Biochemist: A helical phenylalanine, flanked by other nonpolar side chains, marks the site on this target, a bacterial DUF1285 domain-containing protein.

The target sequence is MKPSELRDVTDSCRIRIDKEGKWYYEDQEIVNPLVLLTFCNALQKDEDGRYRIVFQSEVCYVEVEDTPFVVASIRGDQETELLVLLNTGEVHKLDPETLSIGEHNVMYCLLPDGMKVRFSRAAYYLLALMMEENEHGDIVLTIGDKSYKIPPSVCPGQE

The starting minibinder, 74 residues long, is SKEEIAKKAIELIDKLSKDQLDKLLDIMMYVFFPNSEESKKYAFRYVKIINIKDIEEYRKQFKELLEEVLKELQ

Folding the sequences together gives this model.
Amino acid sequence: MKPSELRDVTDSCRIRIDKEGKWYYEDQEIVNPLVLLTFCNALQKDEDGRYRIVFQSEVCYVEVEDTPFVVASIRGDQETELLVLLNTGEVHKLDPETLSIGEHNVMYCLLPDGMKVRFSRAAYYLLALMMEENEHGDIVLTIGDKSYKIPPSVCPGQE
Amino acid sequence: SKEEIAKKAIELIDKLSKDQLDKLLDIMMYVFFPNSEESKKYAFRYVKIINIKDIEEYRKQFKELLEEVLKELQ
Repeated sequence: MKPSELRDVTDSCRIRIDKEGKWYYEDQEIVNPLVLLTFCNALQKDEDGRYRIVFQSEVCYVEVEDTPFVVASIRGDQETELLVLLNTGEVHKLDPETLSIGEHNVMYCLLPDGMKVRFSRAAYYLLALMMEENEHGDIVLTIGDKSYKIPPSVCPGQE
Repeated sequence: SKEEIAKKAIELIDKLSKDQLDKLLDIMMYVFFPNSEESKKYAFRYVKIINIKDIEEYRKQFKELLEEVLKELQ
């Protein structure tokens, strides 16, 4: 379906995702796990970086406060590879080279499809237990025999 | 059978409280909508129905959903 042929039904679907990854319909939290799984699996990013759900000939743009998916925990083995557990229940390999620190010292990474995800406070704490600060102030994550330097926050005054 | 479950659910809707209707609707999502390819349509129906404030309109829309499901099973 070409994008120009889709009927925009955003005003009647009224879905948003807050910074904790919670979904709402008209400000009522959606809590049914199957419905959440369905919406999460259907969520896509268009060529302009906006989030939407497409079904049949209609499109519902979803208001996303920060990232639609959130890292809830860390799994795996630091001697071989780490995994991120999303609030959706999905598990993905952590690519340490995609780790970044944003505003308010919030950690992010990219999923294999390029989707940016925010770390919850709990997941960030778990990841921080695996990090070391070297004598130069660099934050380093070591997995097996490889070490990855985490870029500093881009926000002035965070240092 | 799924057909028998849907028919029984339709019979019960007028007898159930709001809280019981919410639980029944949740169960029906698990029973009838396992296919992720077709699940988007029913997920949108779910979020609209479960947020209806007028109990009689809720019952009406829920029955209509179940009747559509029955038609597809037959």

How do they meet?

Structural biologist: Every structure and outcome here is computed, not measured. That phenylalanine is target Phe39, and the binder's third helix covers it with Ala43, Phe44 and Val47. The second helix lies beside target Asn32 and Leu34. Each round starts from the parent sequence, the best design so far.

Biochemist: Do Ala43Met and Phe44Met make a better, worse or equivalent binder?

Structural biologist: A far worse one, by prediction. In the parent, Ala43 sits against target Thr38 and Phe39, while Phe44 fills a hydrophobic pocket including target Ile15, Phe39, Ile53 and Cys60. The variant has no reliable placement. Methionine may crowd the first spot, fit the second poorly, or both.

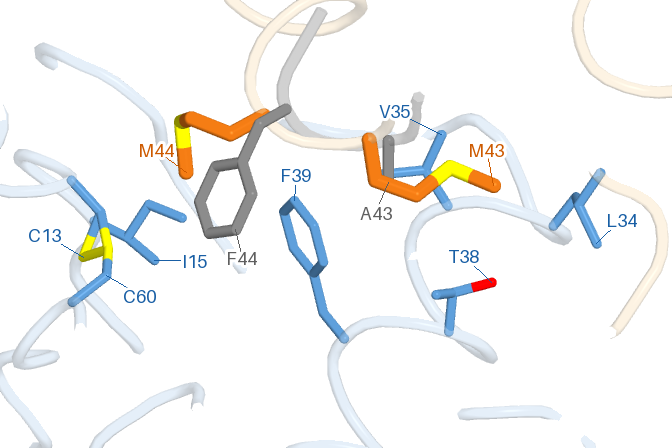
Ala43Met and Phe44Met, old side chains gray and new ones orange, with target residues including Ile15, Thr38, Phe39 and Cys60 in blue. The close-ups each come from a single predicted structure, whose polar contacts are dashed; some don't hold up in repeat predictions, and the text doesn't count them.

Biochemist: Does it bind better with Phe33Met, Tyr46Val, Val47Ala and Lys48Leu?

Structural biologist: No, predicted binding is far worse. Phe33 only grazes target Leu34, but Tyr46 covers target Asn32 and Val35, Val47 meets target Tyr25, Ile30 and Phe39, and Lys48 lies along that same tyrosine. No dependable pose emerges, perhaps because the smaller side chains leave gaps.

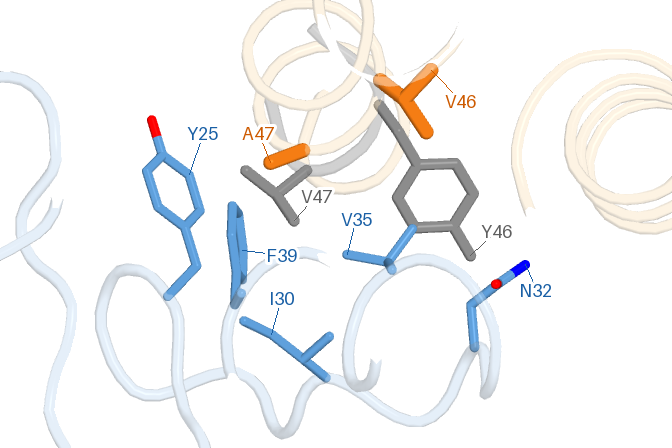
Tyr46Val and Val47Ala overlaid on the parent's pose, near target Tyr25, Ile30, Asn32, Val35 and Phe39.

Biochemist: What do Met29Gln and Tyr30Phe do to affinity?

Structural biologist: They leave predicted affinity about the same, so the parent stays. Gln29 rests on target Leu34, which methionine only brushes. Phe30 keeps tyrosine's contact with that leucine, suggesting the hydroxyl is dispensable.

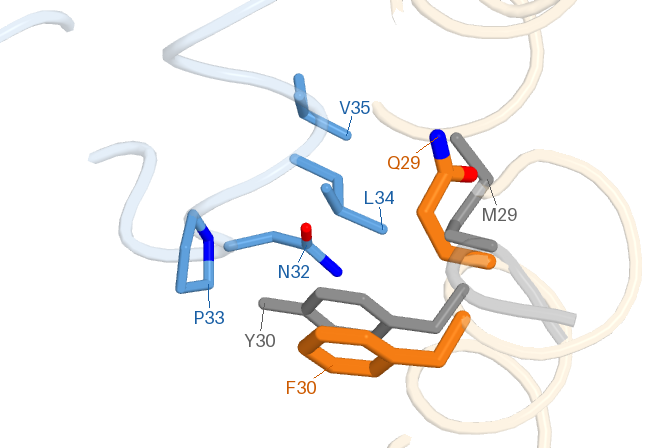
Met29Gln and Tyr30Phe beside target Asn32, Leu34 and Val35.

Biochemist: True or false: Val47Ile with Lys48His binds less tightly than the parent sequence.

Structural biologist: True, far less tightly in the prediction, with no trustworthy pose. Isoleucine might overfill valine's niche among target Tyr25, Ile30 and Phe39, or histidine might not lie along that tyrosine as flexible lysine does.

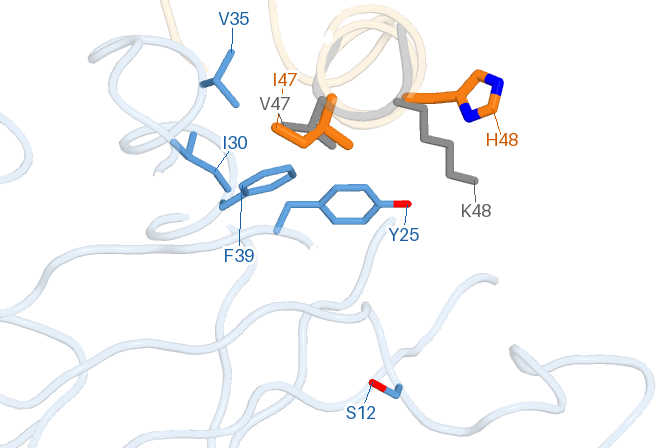
Val47Ile and Lys48His with target Tyr25, Ile30 and Phe39.

Biochemist: What's the likely effect of Ile13Val, Gln20Glu, Phe33Leu and Ser39Ala?

Structural biologist: A predicted gain in binding, and all four enter the parent sequence. Leu33 nestles against target Leu34 and Val35, where phenylalanine hardly makes contact. Binder Met29 also settles onto target Val35, and binder Pro34 onto target Leu34. Position 39 still just skims target Thr38, while 13 and 20 make no lasting contact. A snugger hydrophobic fit is plausible, but no single swap can take the credit.

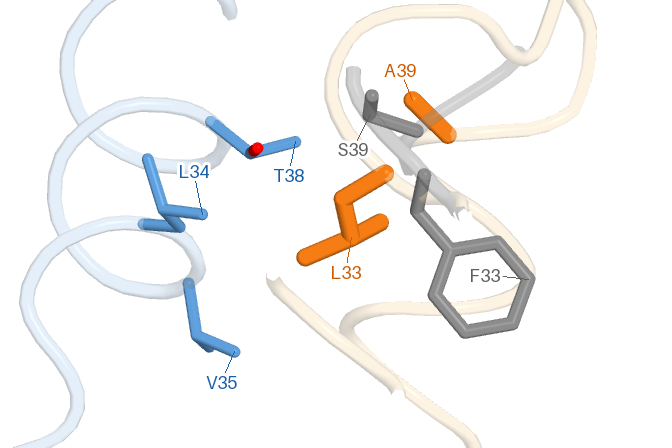
Phe33Leu and Ser39Ala near target Leu34, Val35 and Thr38.

Biochemist: Will Met29Arg and Lys41Tyr let the binder engage more strongly?

Structural biologist: No, far less strongly, as modelled. Arg29 leaves target Val35 for Leu34 and a hydrogen bond to Asn32. Tyr41 leans on target Phe55, which lysine only grazes, and binder Asn35 hydrogen bonds to target Asn41. However, binder Leu33 and Pro34 lose their packing, and the new contacts apparently don't compensate for the rearrangement.

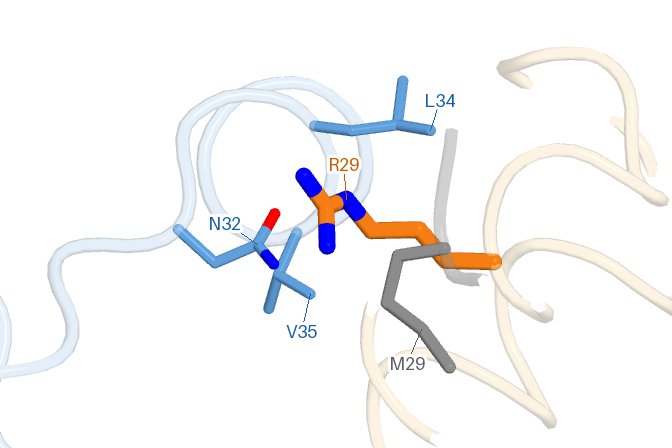
Met29Arg with target Asn32, Leu34 and Val35.

Biochemist: Evaluate Lys40Leu with Glu72Asn: better, worse or equivalent?

Structural biologist: A better predicted binder, and both swaps carry forward. Lys40 touches target Ala42 and Phe55 and hydrogen bonds to the backbone of target Val54. Leucine gives up that bond but fits among target Thr38, Phe39, Ala42, Ile53 and Phe55, while binder Phe44 slips off target Cys13. Position 72 has no stable contact either way, so burying leucine is the likelier explanation, though it isn't tested alone.

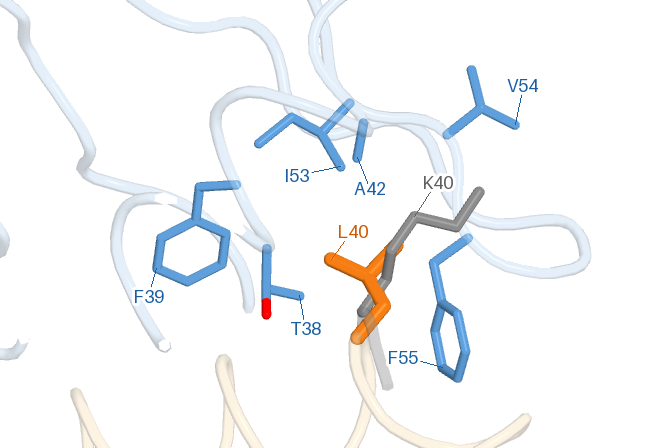
Lys40Leu among target Thr38, Phe39, Ala42, Ile53, Val54 and Phe55.

Biochemist: Is binding better with Tyr30Leu and Ala43Asn?

Structural biologist: No, it is computed to be far worse. Leu30 still meets target Leu34. Asn43 keeps alanine's partners and adds a hydrogen bond to the backbone of target Val35, but binder Met29 and Leu33 lose that valine, and Pro34 loses target Leu34. A larger, polar group at 43 may disturb the neighboring packing.

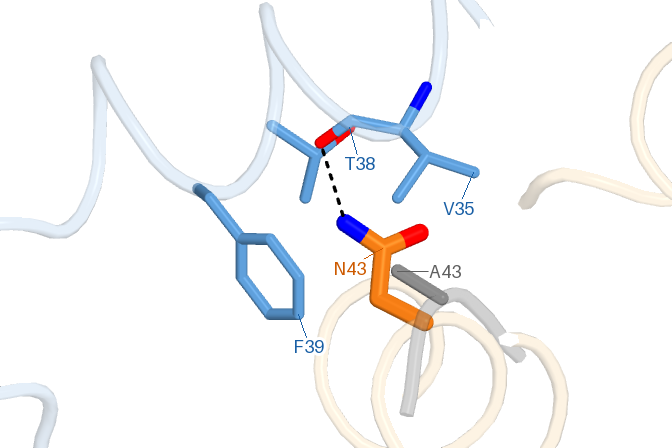
Ala43Asn beside target Val35, Thr38 and Phe39.

Biochemist: What happens to affinity with Lys41Leu, Ala43Glu, Phe44Asn and Lys48Val?

Structural biologist: Predicted affinity falls steeply, and the binder's placement becomes uncertain. The parent's lysines rest on target Phe55 and Tyr25, while Ala43 and Phe44 cover target Phe39. A charge and a small amide probably suit that oily center badly.

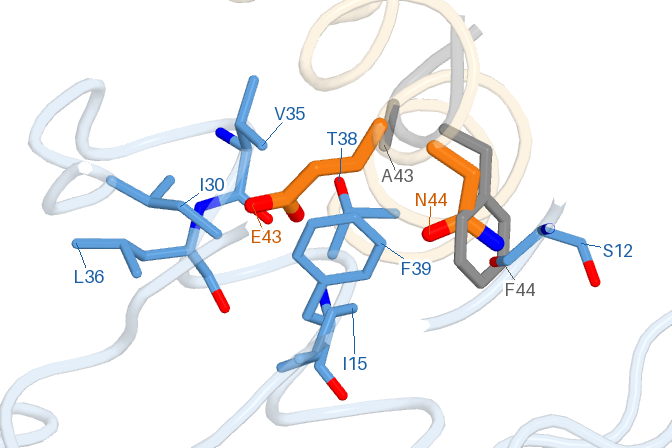
Ala43Glu and Phe44Asn overlaid on the parent's pose, near target Ile15, Val35, Thr38 and Phe39.

Biochemist: True or false: Ile50Leu with Val69Gly weakens binding.

Structural biologist: False; modelled binding is roughly equal, and neither swap is kept. Leu50 gains a contact with target Gln28 as binder Asn51 shifts from that residue to target Glu26, possibly an even trade. Position 69 stays clear of the target.

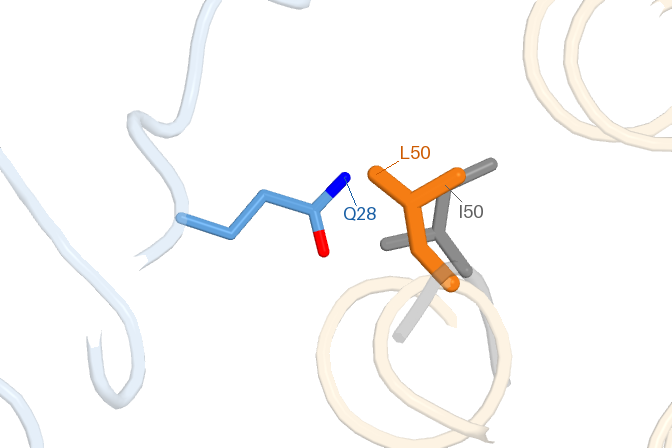
Ile50Leu next to target Gln28.

Biochemist: What should we expect from Leu33Gln, Leu40Ile, Tyr46Gly and Ile50Tyr?

Structural biologist: A large predicted loss. Gln33 and Gly46 let go of the target's Asn32, Leu34 and Val35 patch, and Tyr50 scarcely reaches the target. Ile40 keeps target Thr38, Ala42 and Phe55 but misses Phe39 and Ile53, hinting that side-chain branching matters. Glycine may also loosen the helix.

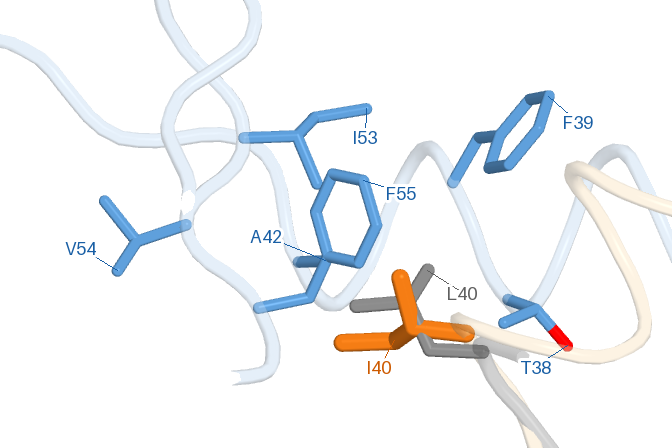
Leu40Ile with target Thr38, Phe39, Ala42, Ile53 and Phe55.

Biochemist: Will Tyr30Glu, Ala43Gly, Phe44Glu and Ile50Leu strengthen the interaction?

Structural biologist: No, it is predicted to be much weaker, with no settled pose. Carboxylates replace the rings that cover target Leu34 and the target's Phe39, Ile53 and Cys60 pocket. Burying charge is probably costly, and Gly43 also removes a packed methyl group.

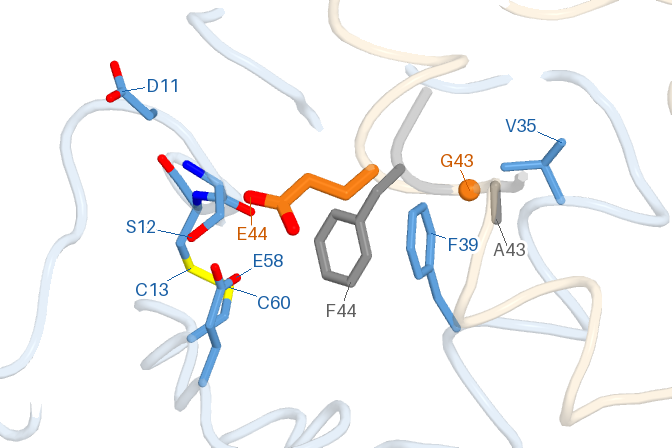
Ala43Gly and Phe44Glu overlaid on the parent's pose, near target Cys13, Val35, Phe39 and Cys60.

Biochemist: Does the binder do better with Leu33Asp, Leu40Glu, Lys48Val and Ile50Leu?

Structural biologist: No, far worse by prediction, and it cannot be placed reliably. Acids replace the leucines on target Leu34 and Val35 and between target Phe39 and Phe55, while valine replaces the lysine along target Tyr25. Charge in the hydrophobic recess around binder position 40 is a reasonable suspect.

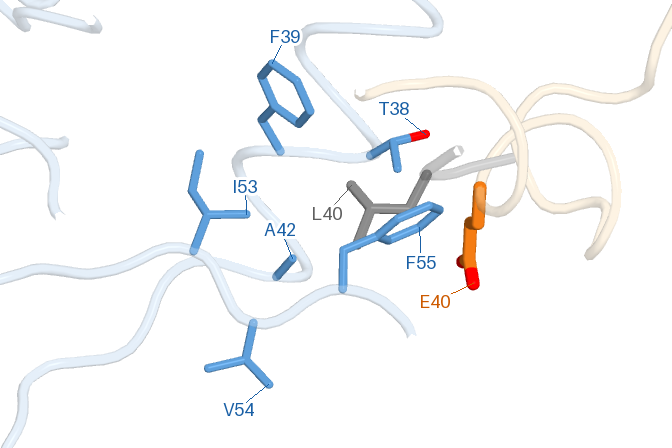
Leu40Glu near target Phe39, Ala42, Ile53 and Phe55.

Biochemist: How do Tyr30Phe and Tyr46Asn affect affinity?

Structural biologist: They reduce computed affinity. Phe30 holds onto target Leu34, but Asn46 keeps only target Val35, losing Asn32, and binder Leu33 and Pro34 shed some packing. Since Tyr30Phe appears harmless alongside Met29Gln, losing the ring at 46 is the likelier cause.

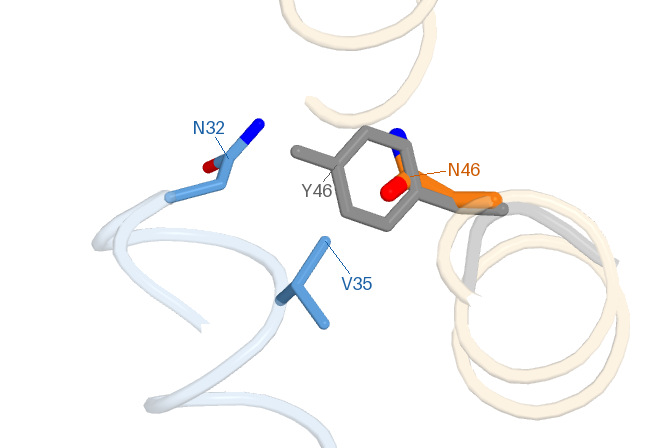
Tyr46Asn beside target Asn32 and Val35.

Biochemist: True or false: Tyr30Gln with Phe44His binds less tightly than the parent sequence.

Structural biologist: True, and the predicted drop is large. Gln30 still touches target Leu34, but His44 abandons target Phe39, Ile53 and Cys60 for Phe55. The pocket seems to need a nonpolar ring, not just any ring.

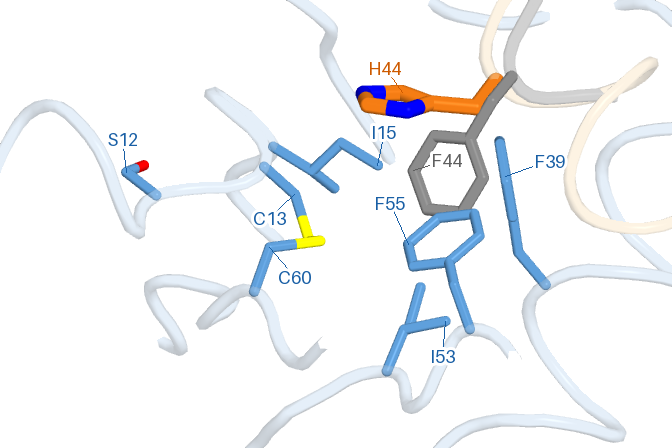
Phe44His with target Phe39, Ile53, Phe55 and Cys60.

Biochemist: What's the likely result of Leu33Glu and Tyr46Phe?

Structural biologist: No real change in predicted binding, so the parent stands. Phe46 covers target Asn32 and Val35 as tyrosine does, suggesting the ring is what counts. Glu33 loses target Leu34 and Val35, while binder Met29 picks up the former and Ala43 the latter. Leu33's contacts therefore look replaceable.

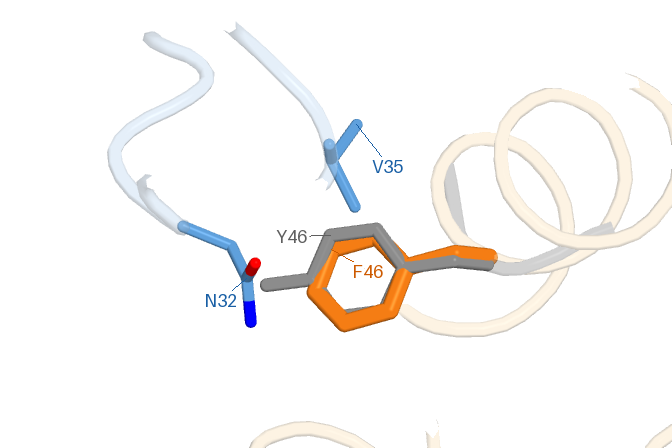
Tyr46Phe beside target Asn32 and Val35.

Biochemist: Will Lys18Pro, Tyr30His, Leu33Phe and Leu40Ala give a stronger hold?

Structural biologist: No, a far weaker one is predicted. Of leucine's partners, Ala40 retains only target Phe55, probably leaving a cavity. His30 and Phe33 merely brush target Leu34. Position 18 makes no steady contact, though proline could affect its helix.

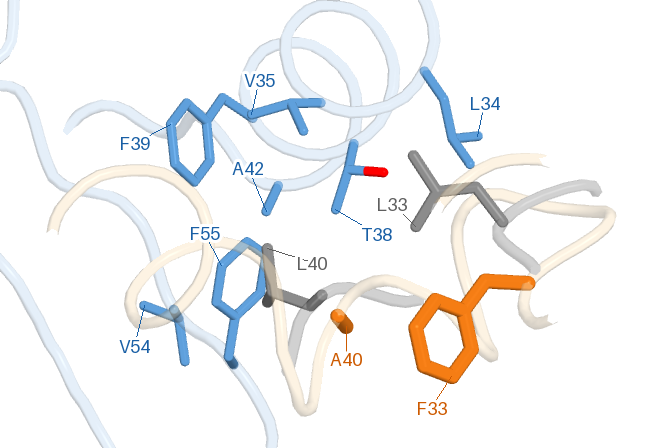
Leu33Phe and Leu40Ala near target Leu34, Val35, Phe39 and Phe55.

Biochemist: Which design is best overall?

Structural biologist: The one carrying Ile13Val, Gln20Glu, Phe33Leu, Ser39Ala, Lys40Leu and Glu72Asn. It is predicted to bind far better than the start, with a confidently modelled interface.

Its sequence is SKEEIAKKAIELVDKLSKDELDKLLDIMMYVFLPNSEEALKYAFRYVKIINIKDIEEYRKQFKELLEEVLKNLQ

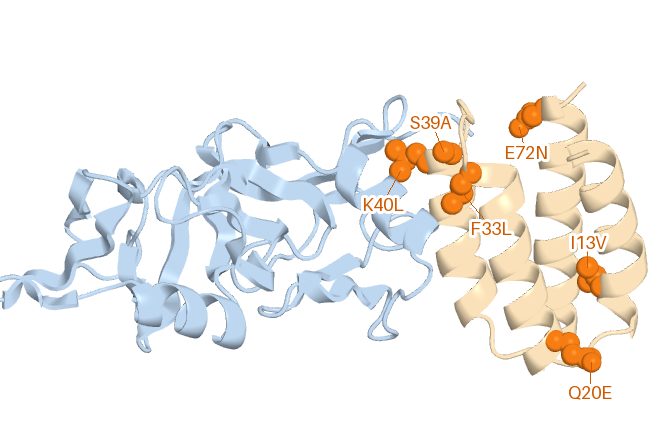
The whole final complex, target pale blue and binder pale orange, with side chains that differ from the start as orange spheres.

Biochemist: So what does this target want from a binder?

Structural biologist: The predictions favor a closely fitted hydrophobic helix face over target Phe39. On the binder, that means leucine at 40, a small alanine at 43, phenylalanine at 44, an aromatic ring at 46, and Val47 with Lys48 toward target Tyr25. The second helix adds Asp26's hydrogen bond to target Asn32 and covers target Leu34 and Val35, with more latitude at binder positions 29, 30 and 33. Because the swaps come in groups, these preferences are inferences. The predictions disfavor charged or polar replacements at 40, 43 and 44, extra bulk at 43, and smaller side chains at 40, 46 or 47, and they give no reason to trade good packing for another hydrogen bond.